Engineer: What surface does the binder cover on this target, a DUF6194 domain-containing protein from Lysobacter?

Target: MDPIDPGAEAMTQQQVIDGIVAAFDSVEAVESAQSEGGSDCFFFFGAERHFPFATVVTRDNEFDHLSRLDRDGVFRLNLGLSKPGYAAVFETAQDEAWDYTALDRLMPHPMYARMHWVSVLNPSRLTFERLQPLLAEAYELAQRQAARRPSSERH

Starting minibinder: RRILEILDDANLSPSDRRHLEFMMAFLAEWIDRRESGDDDFDPEDAEDLREFAASFEEIIERLLQ

Modelled complex:
Amino acid sequence: MDPIDPGAEAMTQQQVIDGIVAAFDSVEAVESAQSEGGSDCFFFFGAERHFPFATVVTRDNEFDHLSRLDRDGVFRLNLGLSKPGYAAVFETAQDEAWDYTALDRLMPHPMYARMHWVSVLNPSRLTFERLQPLLAEAYELAQRQAARRPSSERH
Amino acid sequence: RRILEILDDANLSPSDRRHLEFMMAFLAEWIDRRESGDDDFDPEDAEDLREFAASFEEIIERLLQ
Repeated sequence: MDPIDPGAEAMTQQQVIDGIVAAFDSVEAVESAQSEGGSDCFFFFGAERHFPFATVVTRDNEFDHLSRLDRDGVFRLNLGLSKPGYAAVFETAQDEAWDYTALDRLMPHPMYARMHWVSVLNPSRLTFERLQPLLAEAYELAQRQAARRPSSERH
Repeated sequence: RRILEILDDANLSPSDRRHLEFMMAFLAEWIDRRESGDDDFDPEDAEDLREFAASFEEIIERLLQ
């Protein structure tokens, strides 16, 4: 079966990073060291860096290797959804056997699906545009979590 | 805590160590959500947190072997 948009090009990792940073007012994108031949990127609401609402990862490790990120140019965008948002994404595919190596497909996160994280490898621009409501949800969750923190600041 | 010593003593690649550090951060964030009484944190979320914590503990036990 052909893709919905067979002419769509995959975005580069930098294009995805730039797109996320540009989409929201208070995103801090933190790149990890390139000691492994590539860099991961963690996206936070605000400068406090409590917990990322999205990540881009570029390498397999012993605990997270089902996506085969050892392929040239392959990266995985991950984002954390609300429970209702996660359920809505997979309403018709909840028992499906997923191919975690597939590119440009929204799927459960191989490791964090039960915490409502989802993944897409090498998204096309069209797929990334379709992800914008989900990215907004992840960002808003991070905003709510930041707003709940006790403040010790004075008047 | 002893977990950080276990990670230091294990012969982990940088990518493996970062993954486990992210799992620790994930646990801390979700525990904080439970402890602060977040209305969006229902009993099923608590069950998922317990199962995630158990998975992390299993990994740590393996590293101790």

Analyst: Mostly loops, with some strand and helix. The target's F51, F63, Y112, M115 and W117 form a largely aromatic patch, bordered by charged residues such as E62, K83, R114 and R149. The binder covers it with its second and third helices. All structures and binding effects here are computed predictions, not measurements.

Engineer: The first trial swaps two binder residues, D45E+E51L. What happens?

Analyst: The pair is predicted to be damaging. In helix 3, D45 and E51 form salt bridges with the target's K83 and R114. Leucine cannot replace that charge, but the variant has no reliable docked model, so neither swap can be singled out.

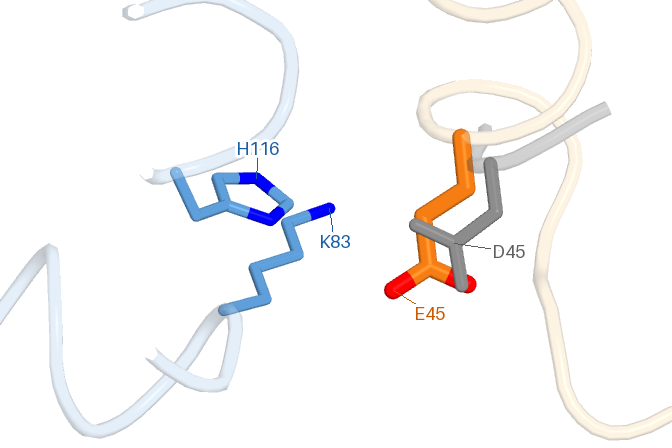
D45E near the target's K83 and H116, with the old side chain gray, the new one orange and target residues blue. The close-ups each come from a single predicted structure, whose polar contacts are dashed; only those that persist from model to model count as bonds in the text.

Engineer: What about S55E, in helix 3?

Analyst: It is expected to help, and becomes the baseline. S55 has no steady contact, while E55 just grazes the target's M111, and the binder's D48 loses its bridge to R114. These contacts don't explain the gain, though added negative charge may suit the region around R114.

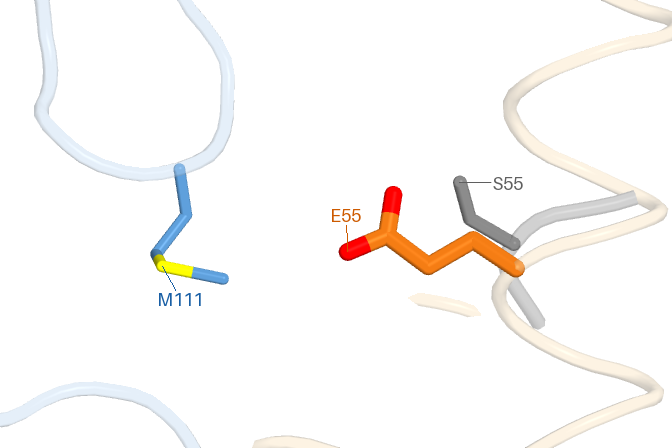
S55E beside the target's M111.

Engineer: And S13G, in a binder loop?

Analyst: Predicted binding is essentially unchanged, so the baseline stays. Neither residue holds a steady target contact.

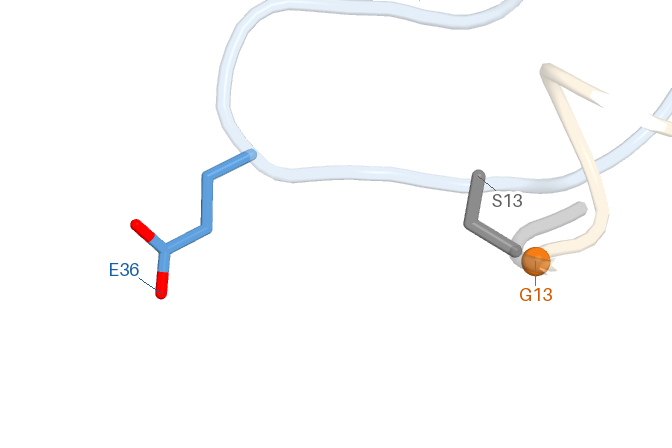
S13G with the target's E36.

Engineer: How does D45S+F52L fare?

Analyst: It is a poorer predicted binder. S45 gives up the salt bridge to the target's K83, and L52 keeps M115 but no longer reaches Y112. Either loss could be responsible.

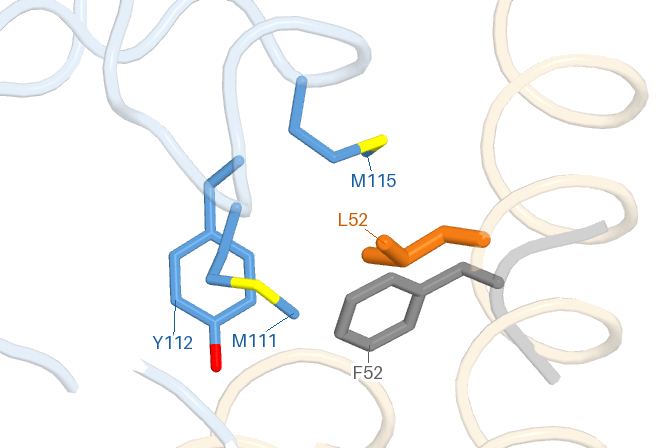
F52L with the target's M111, Y112 and M115.

Engineer: What does F26W do in helix 2?

Analyst: It is expected to hurt. F26 nestles among the target's F51, Y112, M115 and W117, whereas tryptophan retains only F51 and M115. The larger ring probably fits this space badly.

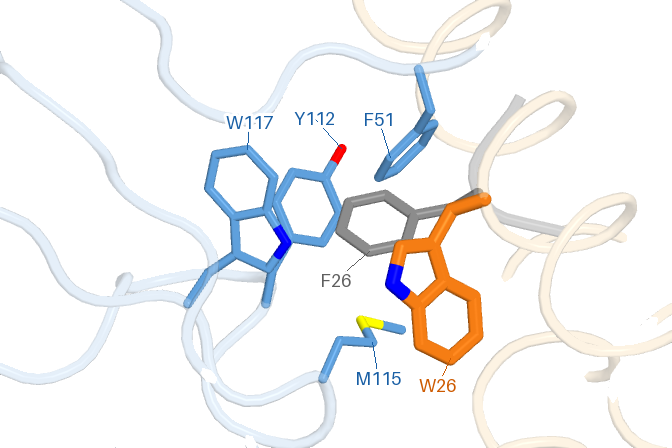
F26W among the target's F51, Y112, M115 and W117.

Engineer: What comes of H19N+F52R?

Analyst: It is predicted to be severely damaging, with no dependable placement on the target. The binder's H19 lies against N61 and F63 and hydrogen-bonds to Y112, while its F52 covers Y112 and M115. Losing the histidine ring or pushing a charge into that nonpolar patch could each be costly.

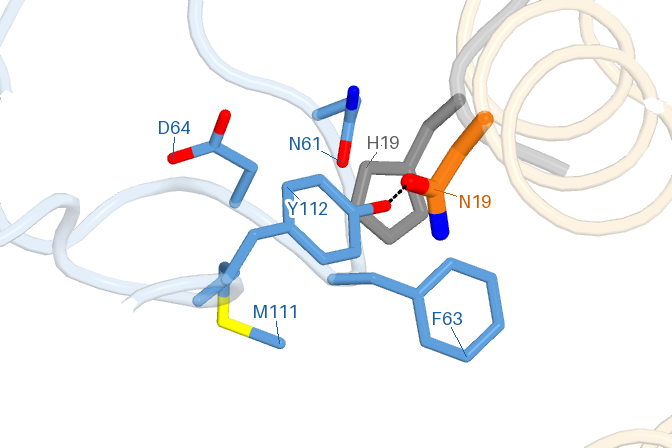
H19N with the target's N61, F63, D64, M111 and Y112.

Engineer: And L20M+E29G+L49N?

Analyst: That is a far poorer predicted binder, and how it docks is uncertain. In the baseline, L20 rests on the target's F63, E29 engages Q145 and R149, and L49 brushes M115. Glycine removes those polar links, and both glycine and asparagine may weaken their helices, but the causes can't be separated.

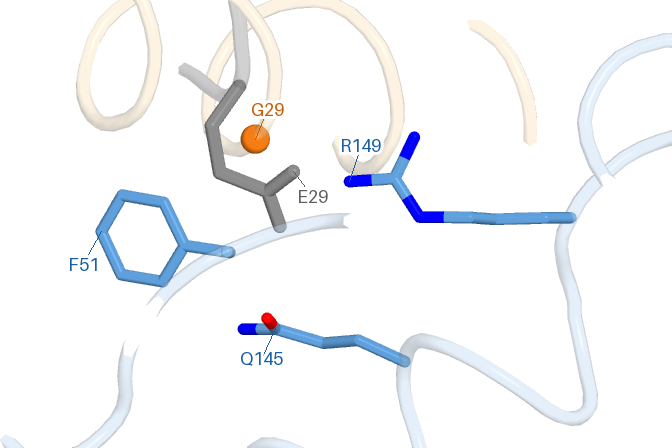
E29G with the target's F51, Q145 and R149.

Engineer: Where does R18K+L20F+A25P lead?

Analyst: It is expected to hurt badly, and yields no trustworthy complex. The binder's R18 lies along the target's S32 and F42 and pairs with D40, L20 meets F63, and A25 meets F51. Proline within helix 2 is a natural suspect because it breaks backbone hydrogen bonding, though it never appears alone.

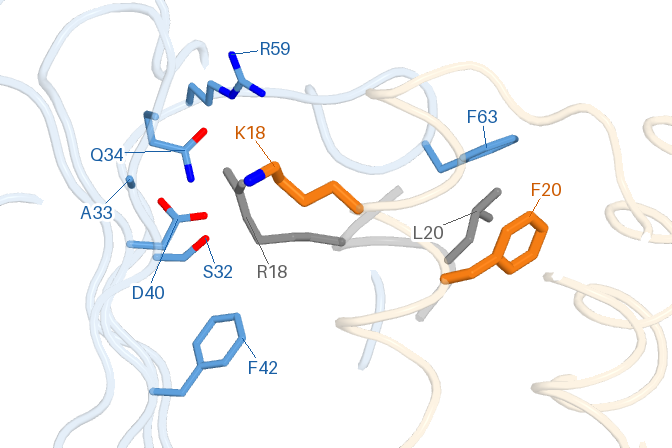
R18K+L20F with target residues including S32, D40, F42 and F63.

Engineer: What about S13T?

Analyst: It is predicted to be tolerated, with no real gain, and is not kept. Like serine and glycine, threonine finds no lasting target partner from this loop.

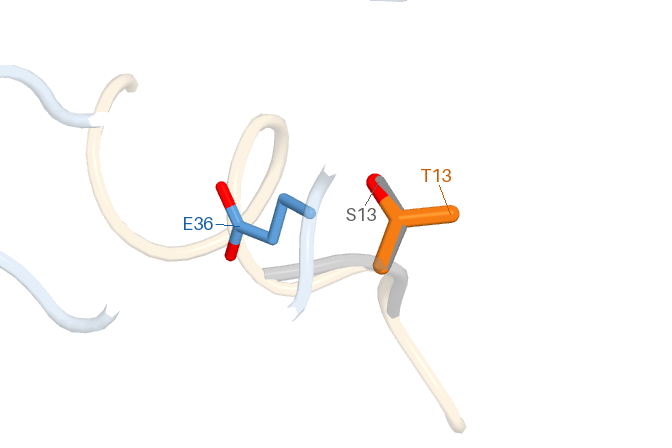
S13T with the target's E36.

Engineer: How does D16L do, early in helix 2?

Analyst: It is predicted to be damaging. D16 sits near the like charge of the target's E62, but also hydrogen-bonds to that residue's backbone. Leucine still touches F63, yet the bond disappears, as does the contact between the binder's L20 and F63. The bond seems to matter more than relieving the repulsion.

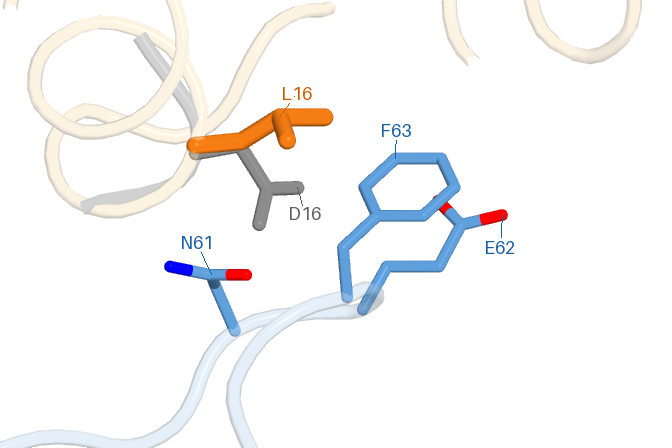
D16L with the target's N61, E62 and F63.

Engineer: What does S15A+F26L give?

Analyst: A much better predicted binder, which becomes the baseline. Position 15 only skims the target's D60 and N61 with either residue. L26 keeps F51, Y112 and M115 while releasing W117, and the binder's H19 gains packing against D64 and Y112. A smaller side chain at 26 may let the helix settle, and alanine favors helices, but the credit can't be divided.

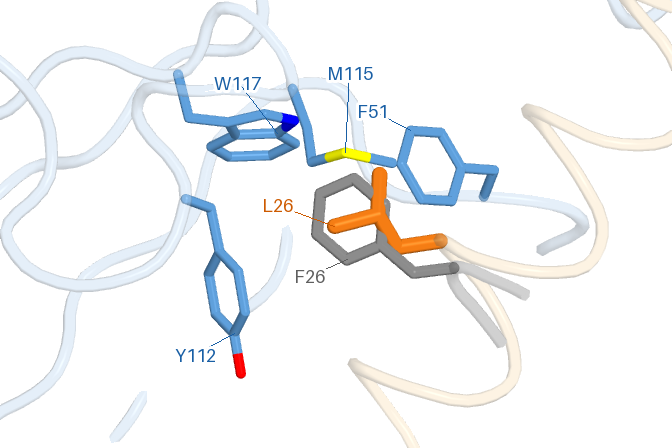
F26L among the target's F51, Y112, M115 and W117.

Engineer: And A25G+D48N?

Analyst: Together they are predicted to be advantageous, and both carry forward. D48 hardly reaches the target's R114, whereas N48 lies against it and hydrogen-bonds to its backbone, something an amide can do as a donor. G25 largely withdraws from F51, and the binder's F22 regains contact with that ring. Either change might contribute.

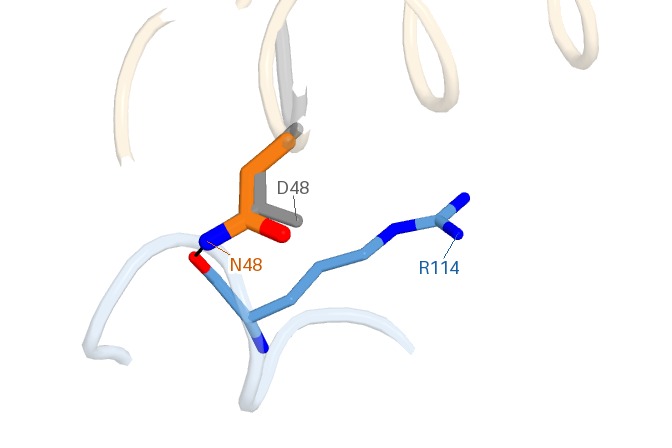
D48N beside the target's R114.

Engineer: What happens with A15L+F22L?

Analyst: This pair is expected to hurt. L15 picks up the target's R59, but where F22 spans F51, P52, T55, Y112 and W117, L22 keeps only P52. Losing the ring's broad coverage is the likelier cause, though the swaps come together.

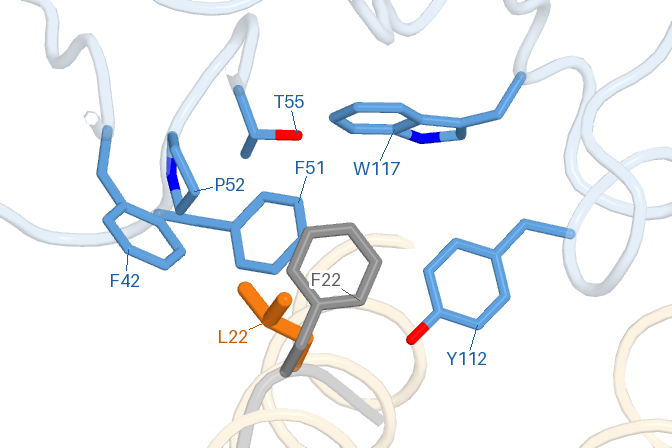
F22L with the target's F42, F51, P52, T55, Y112 and W117.

Engineer: How about S36H, at the end of helix 2?

Analyst: It is predicted to be neutral, leaving the baseline in place. Histidine leans on the target's R148, which serine scarcely reaches, while the binder's E29 loses its salt bridge to R149. The two effects may cancel.

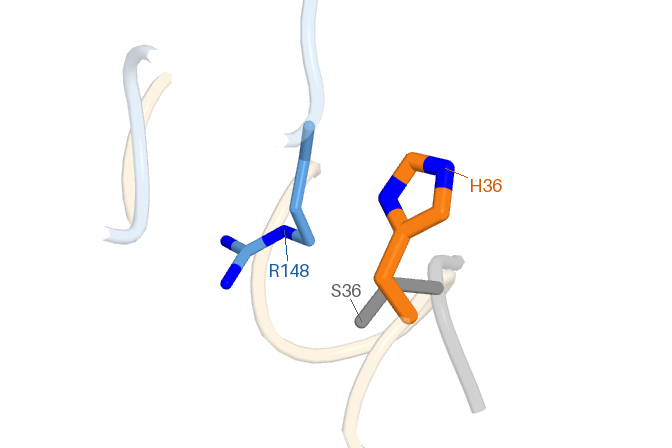
S36H beside the target's R148.

Engineer: And L20Y+E29K?

Analyst: The result is a poorer predicted binder. K29 touches the target's F51 and Q145, but puts a positive charge where E29 pairs with R149. Y20 still meets F63, yet the binder's D16 and I59 lose that ring. Charge reversal and crowding are both plausible explanations.

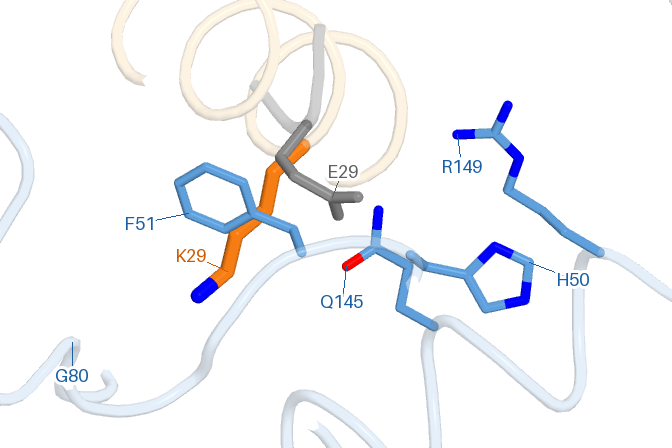
E29K with target residues including F51, Q145 and R149.

Engineer: What does D16S+S36H+F52L do?

Analyst: It is expected to help, and is adopted as the baseline. S16 keeps the hydrogen bond to the target's E62 backbone and the contact with F63, without the like charge, and the binder's R62 now bridges to E62. H36 only grazes R148, and L52 holds both Y112 and M115. D16S offers the clearest chemical rationale, though it isn't isolated. Evidently F52L can belong to a better design, despite the earlier result alongside D45S.

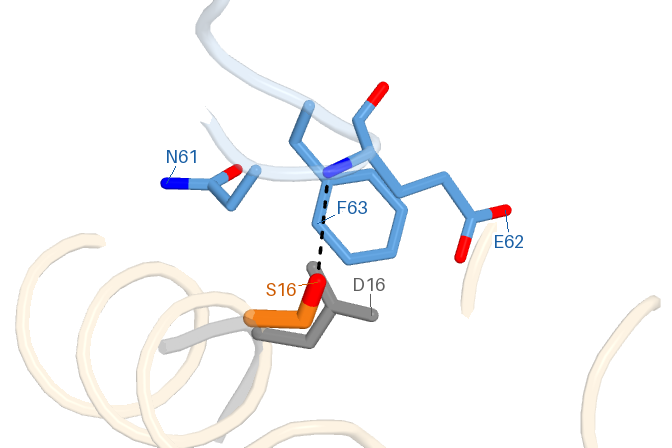
D16S with the target's N61, E62 and F63.

Engineer: What about W30F, in helix 2?

Analyst: The swap is predicted to be tolerated, without enough gain to be kept. Both rings lie against the target's M115 and H116, so the smaller aromatic seems sufficient.

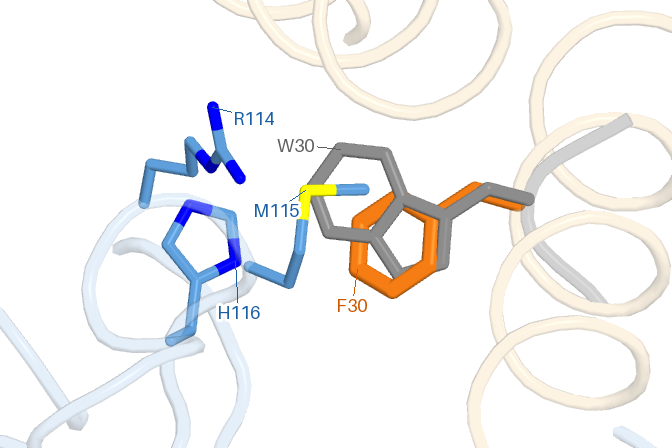
W30F with the target's R114, M115 and H116.

Engineer: And A15S+S16D+L26M?

Analyst: Predicted binding stays about level, and so the baseline stands. S15 hydrogen-bonds to the target's D60 backbone, while D16 keeps its bond to E62 but restores the like charge. M26 adds W117 to the leucine's contacts, and the binder's M23 loses Y112. Gains and losses may offset each other.

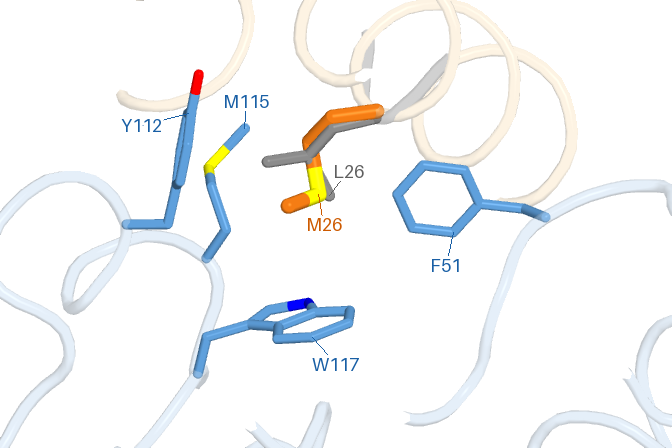
L26M among the target's F51, Y112, M115 and W117.

Engineer: Which design is best overall?

Analyst: The one carrying S15A+D16S+A25G+F26L+S36H+D48N+F52L+S55E. It is a far better predicted binder than the start, with a confidently modelled interface in which E55 now forms a salt bridge with the target's R114.

Final sequence: RRILEILDDANLSPASRRHLEFMMGLLAEWIDRREHGDDDFDPEDAENLRELAAEFEEIIERLLQ

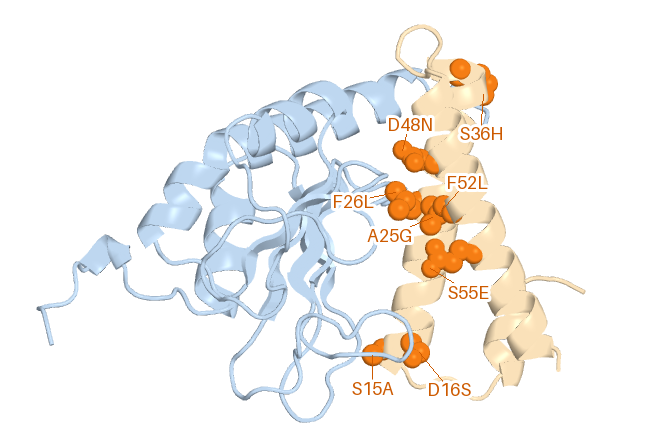
The final complex, with the target pale blue, the binder pale orange and side chains that differ from the start as orange spheres.

Engineer: So what does this target want from a binder?

Analyst: The predictions favor a closely fitted hydrophobic center. On the binder, that means phenylalanine at 22 across the target's F51, P52, Y112 and W117, a medium side chain such as leucine at 26, an aromatic at 30, and leucine or phenylalanine at 52. The binder's H19, L20 and I59 cover the target's F63.

Around that center, they favor a small hydrogen-bonding residue at 16 for the target's E62 backbone, asparagine at 48 for the R114 backbone, and complementary charges. The binder's R18 and R62 face D40 and E62, its E29 faces R149, its D42, E44 and D45 face K83, and its E51 and E55 face R114. Position 13 appears permissive.

The clearest things to avoid are tryptophan at 26 and leucine at 16. On evidence from combined swaps only, the predictions also disfavor shrinking F22, arginine at 52, proline within helix 2, and removing or reversing the charges at 29, 45 and 51.